# A helical minibinder against aminoacrylate peracid reductase

A tryptophan, set in a helix near the end of the chain, is the most distinctive residue of this site on aminoacrylate peracid reductase. Facing it is a 94-residue minibinder with three helices. All structures and outcomes here are computed predictions, with no experiment to confirm them.

Target sequence: MSRHVISTPGAPAAIGPYSQAIRTGDTLWMSGQIPLDPLSMQIVDGGIDAQAERVFGNMRAVIAAAGGSLDDIVKLSILLVDLGDFAKVNEIMSAHFRQPYPARSTYQVAALPRGARIEVEAIAVLKPSAGATPAQTGWRETFDQTKGQ

Starting binder: SDEDEDEEKISESKENREAVERQLKIMKKIKKKLPRQVLEEHKRFVESKLRDAEEELEEDEEEGADEEVIKEGKKLIKAAKKLLKAINKKLKKQ

In silico complex, binder last:
């Protein structure tokens, strides 16, 4: 089964030995996202609220490039430097996801890259009707993912 | 129906143009140098989507699509060309 590399400018470029995501069959293996702005490559201002919004926006752009949506995520892991942020992250996640919610792990880590407060990685299972090719990714899916819709 | 399809095309083109225009504003406001890899990835994406939009407009004109569909397609293409020029300008400055 071949591996298809997923890449979009709507999410932070993969600067390093990794891909934004890899698709194998209908399964999408998504790299962890930290709250980098996809243009400036800087951690966004505004604390955990802004950082979580940016992370879910980055994930939205990556999965859209694969022809899916956040509804196709079946498992995700939320890595926090401070579990005191858990309730706020739940609140923000509930605005980006619908029932049935993905399976989830949440745990505290000693540190994240670039001093990020949150990282999220995910596994999605794409549907045949999702339109799986990068040529179907549109302007909005790439440039407007930060609005949470 | 043809009317419903035209109205949906117009709405979609308008939303796409607004997204492109927001990205252009963001691009112009960033004063720090942007990573070359990031700019080149944006350039390739914009070039690819611009080709798609130009092909769609050509098809719409040949098929005699509604006047507003054609106008919104042209506006989207114009916005995308401005974004491409802004990307190229930043690539030259670095």
């Amino acid at each position: 089964m071949s591996r298809h590399v997923i890449s979009t400018p709507g999410a932070p470029a993969a600067i390093g030995p990794y891909s934004q995501a890899i698709r194998t069959g209908d399964t999408l293996w998504m790299s962890g996202q930290i709250p980098l702005d996809p243009l400036s490559m800087q951690i966004v201002d505004g604390g955990i609220d802004a950082q979580a919004e940016r992370v879910f926006g980055n994930m939205r752009a990556v999965i859209a490039a694969a022809g899916g949506s956040l509804d196709d995520i079946v498992k995700l892991s939320i890595l926090l430097v401070d579990l005191g942020d858990f309730a706020k992250v739940n609140e923000i996640m509930s605005a980006h996801f619908r029932q049935p919610y993905p399976a989830r792990s949440t745990y505290q880590v000693a540190a994240l890259p670039r001093g990020a407060r949150i990282e999220v990685e995910a596994i999605a299972v794409l549907k045949p009707s999702a339109g799986a090719t990068p040529a179907q990714t549109g302007w909005r899916e790439t440039f407007d993912q930060t609005k949470g819709q | 129906s043809d009317e419903d399809e035209d109205e949906e095309k117009i709405s979609e083109s308008k939303e796409n143009r607004e997204a492109v225009e927001r990205q252009l504003k963001i691009m112009k406001k960033i004063k720090k140098k942007l990573p070359r890899q990031v700019l080149e990835e944006h350039k390739r994406f914009v070039e690819s989507k611009l080709r798609d939009a130009e092909e769609e407009l050509e098809e719409d004109e040949e098929e005699g699509a509604d006047e507003e569909v054609i106008k919104e397609g042209k506006k989207l293409i114009k916005a995308a060309k401005k974004l491409l020029k802004a990307i190229n300008k930043k690539l030259k400055k670095q």

That tryptophan, Trp139, shares its target helix with Arg140, Thr142 and Phe143. Beside it lie target loops, one carrying Pro9, Ala13 and Ile15, another Leu39 and Met41. Each step mutates the current lead, the best binder so far, and is compared with it.

## The centre of the site, around target Phe143

Step 1 makes p.His42Phe, and the design scores far below the start. His42, on binder helix 2, lies against target Pro9 and Leu39; with phenylalanine, the binder has no reliable placement. The neighbours are nonpolar, but the position may need histidine's smaller ring or its polar nitrogens.

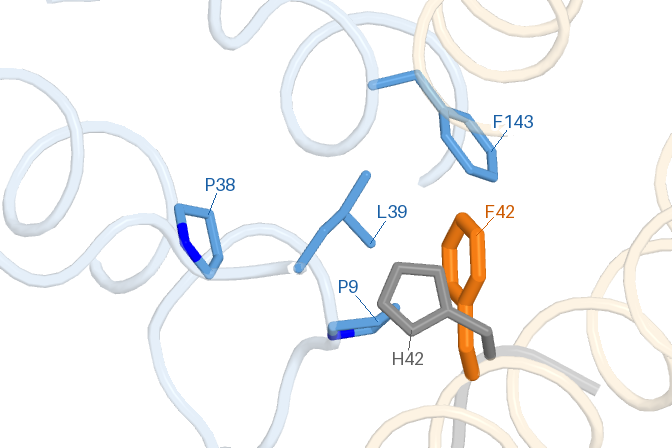
The p.His42Phe mutation, old side chain in gray and new in orange, with target Pro9, Pro38, Leu39 and Phe143 in blue. Dashes in these pictures mark polar contacts in a single prediction; the text goes by what most predictions agree on, which may be fewer bonds.

Step 2 combines p.Arg22Trp, p.Gln23Ile and p.Ile30Thr, and predicted binding is much weaker. In the current lead, Arg22 forms a salt bridge with target Asp144, Gln23 meets target Phe143, and Ile30 reaches target Leu39 from a loop. The variant's position is uncertain, and no single mutation can be blamed.

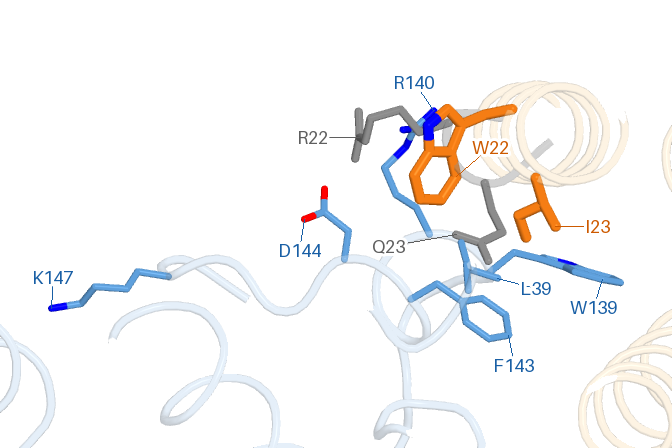
The p.Arg22Trp and p.Gln23Ile mutations, with target Leu39, Phe143, Asp144 and Lys147.

With p.Gln23Ile and p.Ile26Glu in step 3, the modelled interface improves. On binder helix 1, Ile23 keeps the contact with target Phe143 and adds Leu39, both natural partners for a hydrocarbon side chain. Binder Ile26 only grazes that leucine, while its replacement sits near the like charge of target Asp37. Ile23 therefore seems the likelier contributor, though it is not tested alone. Both mutations carry forward.

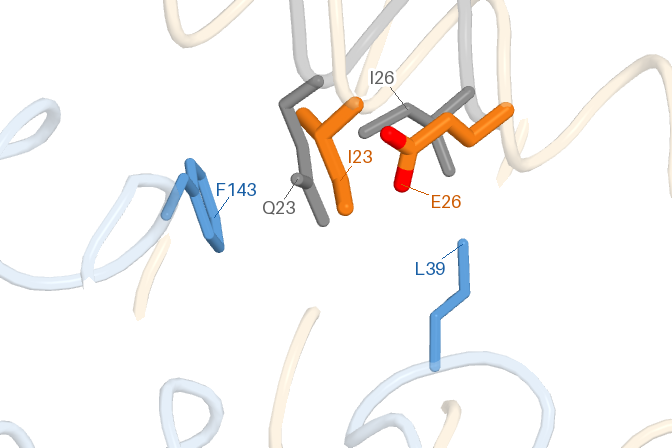
The p.Gln23Ile and p.Ile26Glu mutations beside target Leu39 and Phe143.

Step 4, p.Phe45Leu, scores far below the current lead. From binder helix 2, Phe45 spans target Pro9, Trp139, Thr142 and Phe143, linking loop and helix. Leucine yields no dependable complex, probably because it cannot fill the space of the ring.

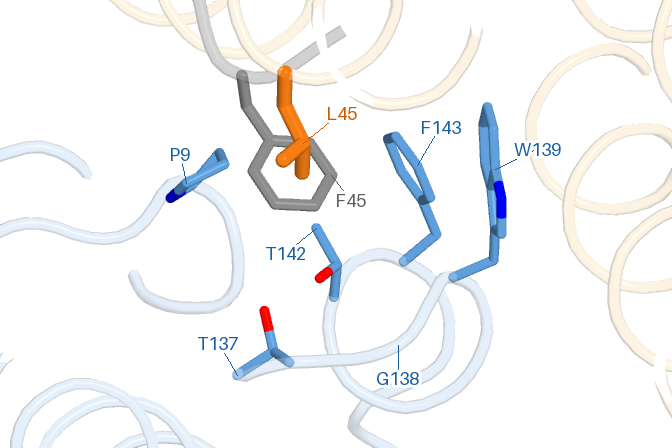
The p.Phe45Leu mutation among target Pro9, Trp139, Thr142 and Phe143.

## Target Arg140 and the loop edges

In step 5, p.Glu15Arg leaves predicted binding about the same and is not kept. On binder helix 1, a salt bridge to target Arg140 gives way to a pairing of like charges, though the side chains still touch. That bridge apparently contributes little.

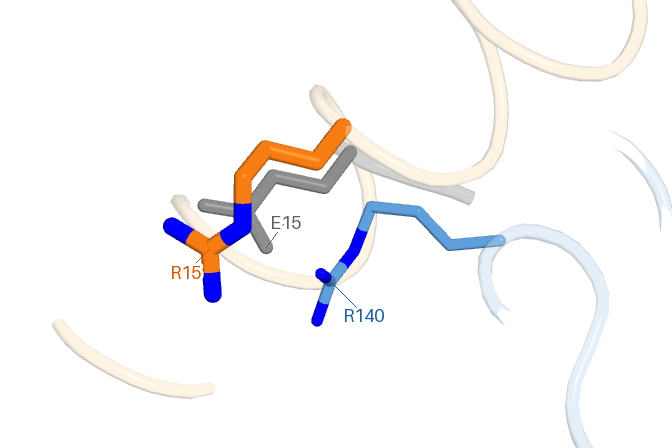
The p.Glu15Arg mutation next to target Arg140.

Step 6 brings p.Lys32Leu and p.Gln37Lys, and the modelled interface deteriorates. Binder Leu32 makes fuller contact with target Gln42, and binder Lys37 retains the hydrogen bond to the backbone of target Ala14. Neither explains the decline, although farther away binder Asn16 loses its hydrogen bond to the backbone of target Arg140.

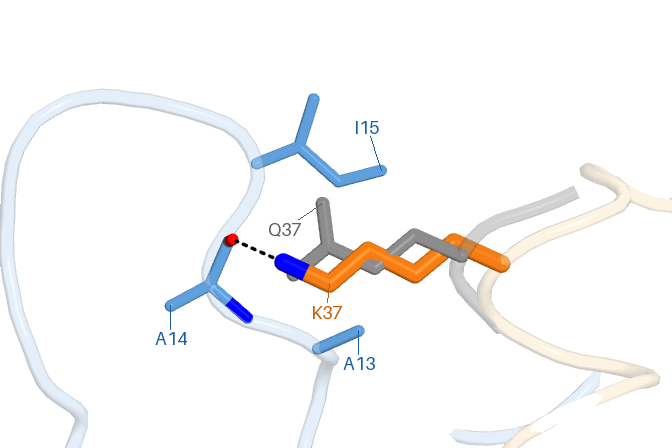
The p.Gln37Lys mutation with target Ala13, Ala14 and Ile15.

Step 7 makes p.Ala19Ile, and predicted binding is stronger. Alanine, on binder helix 1, touches only target Arg140, whereas isoleucine also reaches Trp139 and Phe143. Binder Ile23 and Leu83 gain contact with the tryptophan too, while a few contacts elsewhere lapse. The larger nonpolar side chain plausibly fills room beside the rings, and it joins the current lead.

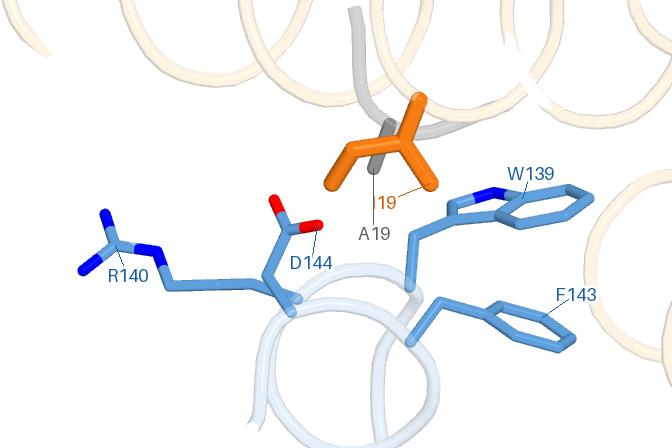
The p.Ala19Ile mutation with target Trp139, Arg140 and Phe143.

## Between target Pro9 and Trp139

Step 8 pairs p.Glu26Ala with p.Phe45Tyr and scores far below the current lead. No trustworthy arrangement emerges. Removing the binder's charge near target Asp37 should be harmless, so suspicion falls on the tyrosine hydroxyl, which may fit poorly among target Pro9, Trp139 and Phe143. The paired change leaves this unproven.

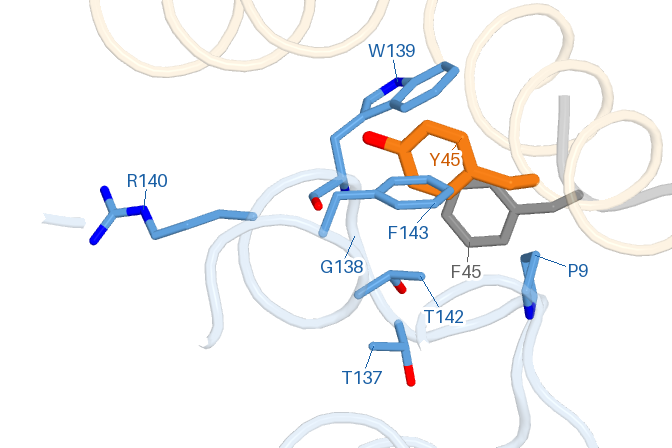
The p.Phe45Tyr mutation, laid onto the earlier design's pose, with target Pro9, Trp139, Thr142 and Phe143.

Under p.Val20Met, p.Pro35Met and p.His42Met in step 9, the modelled interface deteriorates sharply. In the current lead, Val20 rests on target Trp139, Pro35 brushes target Ile15, and His42 sits among target Pro9, Leu39 and Phe143. Flexible methionines may replace these compact shapes badly, but the variant is placed too uncertainly to tell.

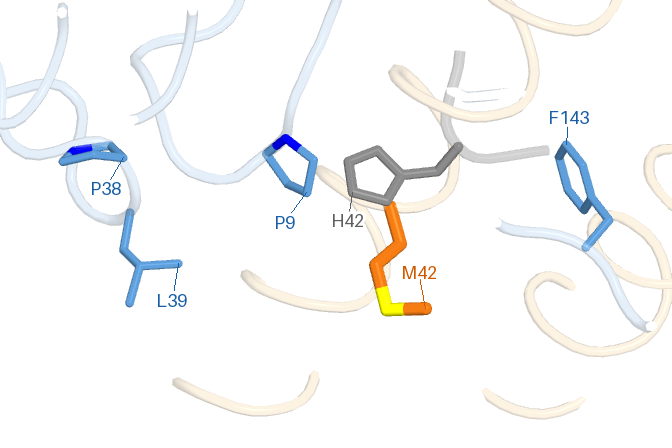
The p.His42Met mutation amid target Pro9, Leu39 and Phe143.

Step 10 introduces p.Glu41Leu, p.Ser48Glu and p.Ala80Glu, and the design scores above the current lead. On binder helix 2, Leu41 settles against target Ser7, Thr8, Pro9 and Ala13, a small uncharged patch that glutamate only skims. On binder helix 3, Ala80 by now has no steady contact, while Glu80 leans on target Trp139 and hydrogen-bonds to it, presumably through the indole NH. Binder Glu48 scarcely reaches target Gln136. Positions 41 and 80 look the likeliest sources of the gain, and all three mutations are kept.

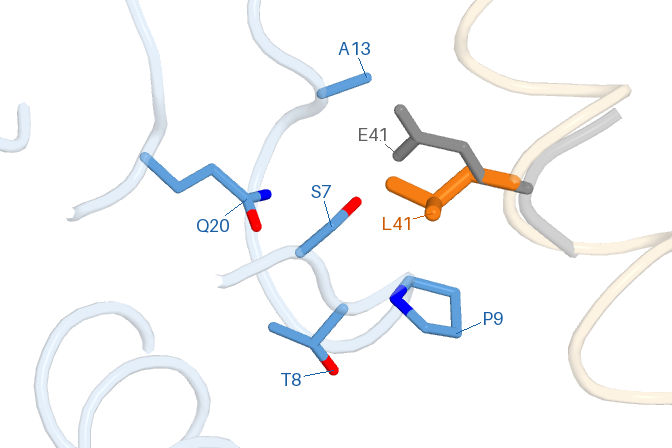
The p.Glu41Leu mutation facing target Ser7, Thr8, Pro9 and Ala13.

Step 11, p.Leu83Met, scores level with the current lead and is set aside. On helix 3, methionine gives up leucine's contact with target Trp139, while binder Val46 gains one, perhaps in compensation.

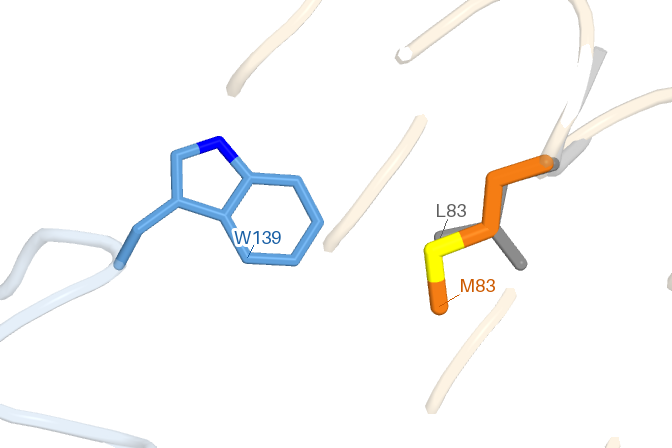
The p.Leu83Met mutation with target Trp139.

## The flanks of target Trp139 and the neighbouring loops

With p.Asn16Glu and p.Val38Thr in step 12, predicted binding is weaker. Binder position 16 leaves target Trp139 and only brushes Arg140. On binder helix 2, Thr38 keeps target Met41 but loses Leu39, and Phe45 parts from target Thr142 and Phe143. Greater polarity at either mutated position could loosen this largely hydrophobic fit.

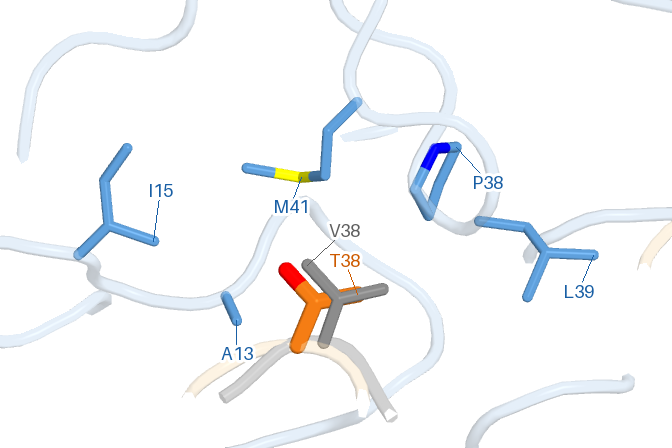
The p.Val38Thr mutation near target Ile15, Leu39 and Met41.

Step 13 makes p.Glu80Asn and p.Leu83Asp, and the modelled interface deteriorates severely. Both original binder residues touch target Trp139, and without them no convincing complex is predicted. Asparagine may be too short for the hydrogen bond, and aspartate puts charge where leucine offers a nonpolar surface. Either could also destabilize helix 3.

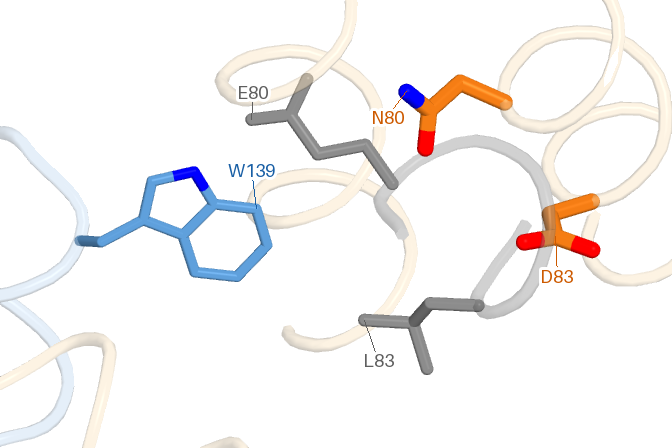
The p.Glu80Asn and p.Leu83Asp mutations, laid onto the earlier design's pose, with target Trp139.

In step 14, p.Leu41Phe with p.Glu48Met scores below the current lead. Binder Phe41 meets the same target residues as leucine, and Met48 adds target Thr137. On helix 1, however, binder Ile19 loses target Phe143 and binder Met27 loses target Leu39. Despite some other gains, the added bulk may disturb how the binder sits.

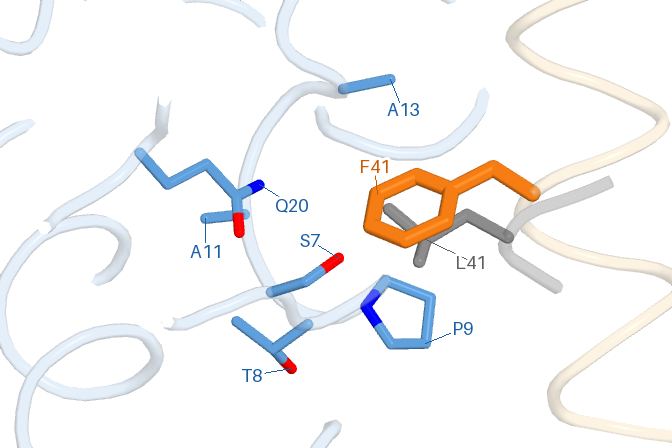
The p.Leu41Phe mutation with target Ser7, Thr8, Pro9 and Ala13.

Step 15 is p.Val38Trp, and predicted binding is far weaker. Valine fits against target Leu39 and Met41; tryptophan touches target Pro9, Leu39 and Thr146 and hydrogen-bonds to the proline's backbone. The whole binder shifts, drawing its Asn16 off target Trp139 and its Ile19 off target Arg140 and Phe143. The ring seems too large for the original arrangement.

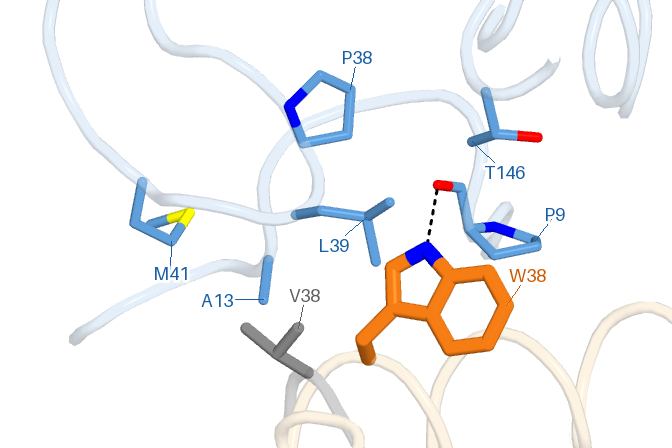
The p.Val38Trp mutation among target Pro9, Leu39, Met41 and Thr146.

After p.Ile30Phe and p.Gln37Glu in step 16, the modelled interface is about as good as before, and neither is retained. Binder Phe30 keeps target Ser40 but loses Leu39, which binder Leu34 picks up. Binder position 37 touches target Ile15 either way, suggesting some tolerance at this edge.

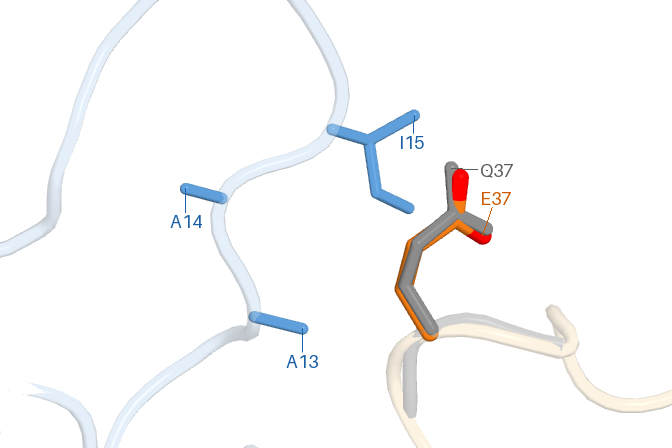
The p.Gln37Glu mutation beside target Ala13, Ala14 and Ile15.

Step 17 combines p.Ser13Thr, p.Lys49Asn and p.Ala86Val, and scores far below the current lead. Binder Lys49, on helix 2, lies along target Trp139 and hydrogen-bonds to the backbone of target Thr137; the shorter asparagine meets target Gln136 instead. Binder Asn16 and Val20 also lose the tryptophan. Positions 13 and 86 make no steady target contact before or after, which points to the lysine, though indirect effects remain possible.

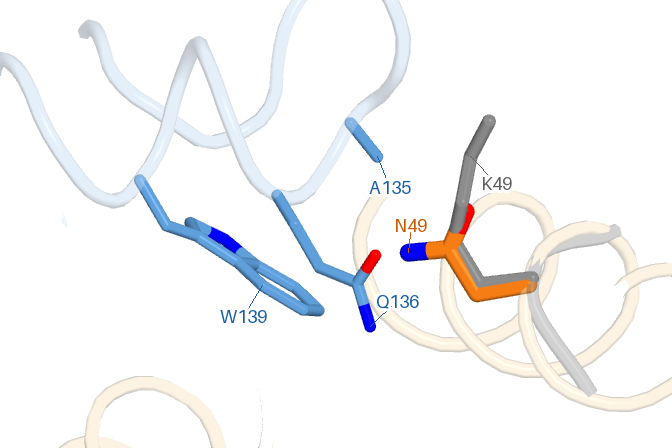
The p.Lys49Asn mutation, with the old binder laid onto the new pose, near target Ala135, Gln136 and Trp139.

## The whole interface

The best design comes from step 10. It carries p.Ala19Ile, p.Gln23Ile, p.Ile26Glu, p.Glu41Leu, p.Ser48Glu and p.Ala80Glu, scores far above the start, and has a confidently predicted interface.

Final binder: SDEDEDEEKISESKENREIVERILKEMKKIKKKLPRQVLELHKRFVEEKLRDAEEELEEDEEEGADEEVIKEGKKLIKAEKKLLKAINKKLKKQ

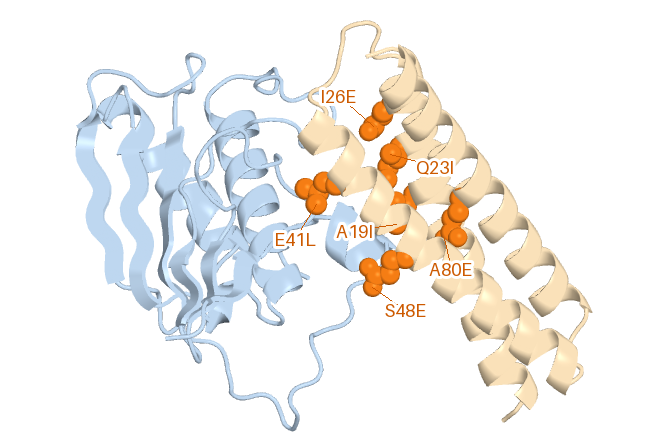
The final complex, target in pale blue and binder in pale orange, with side chains that differ from the start as orange spheres.

The predictions favor a binder that surrounds target Trp139 and Phe143 with nonpolar side chains: branched ones at binder positions 19, 20 and 23, and phenylalanine at 45. Beside these, they favor long polar residues, binder Lys49 and Glu80, that combine contact with the tryptophan and a hydrogen bond. Toward the target loops, the preferred binder residues are a compact valine at 38, leucine at 41 and histidine at 42.

Single mutations argue most clearly for isoleucine over alanine at 19, and against leucine at 45, phenylalanine at 42 and tryptophan at 38. Combined mutations suggest, less firmly, avoiding shorter side chains at 49 and 80, a hydroxyl at 38 or 45, and charge at 83. In these models, a close fit at the centre matters more than the salt bridge to target Arg140.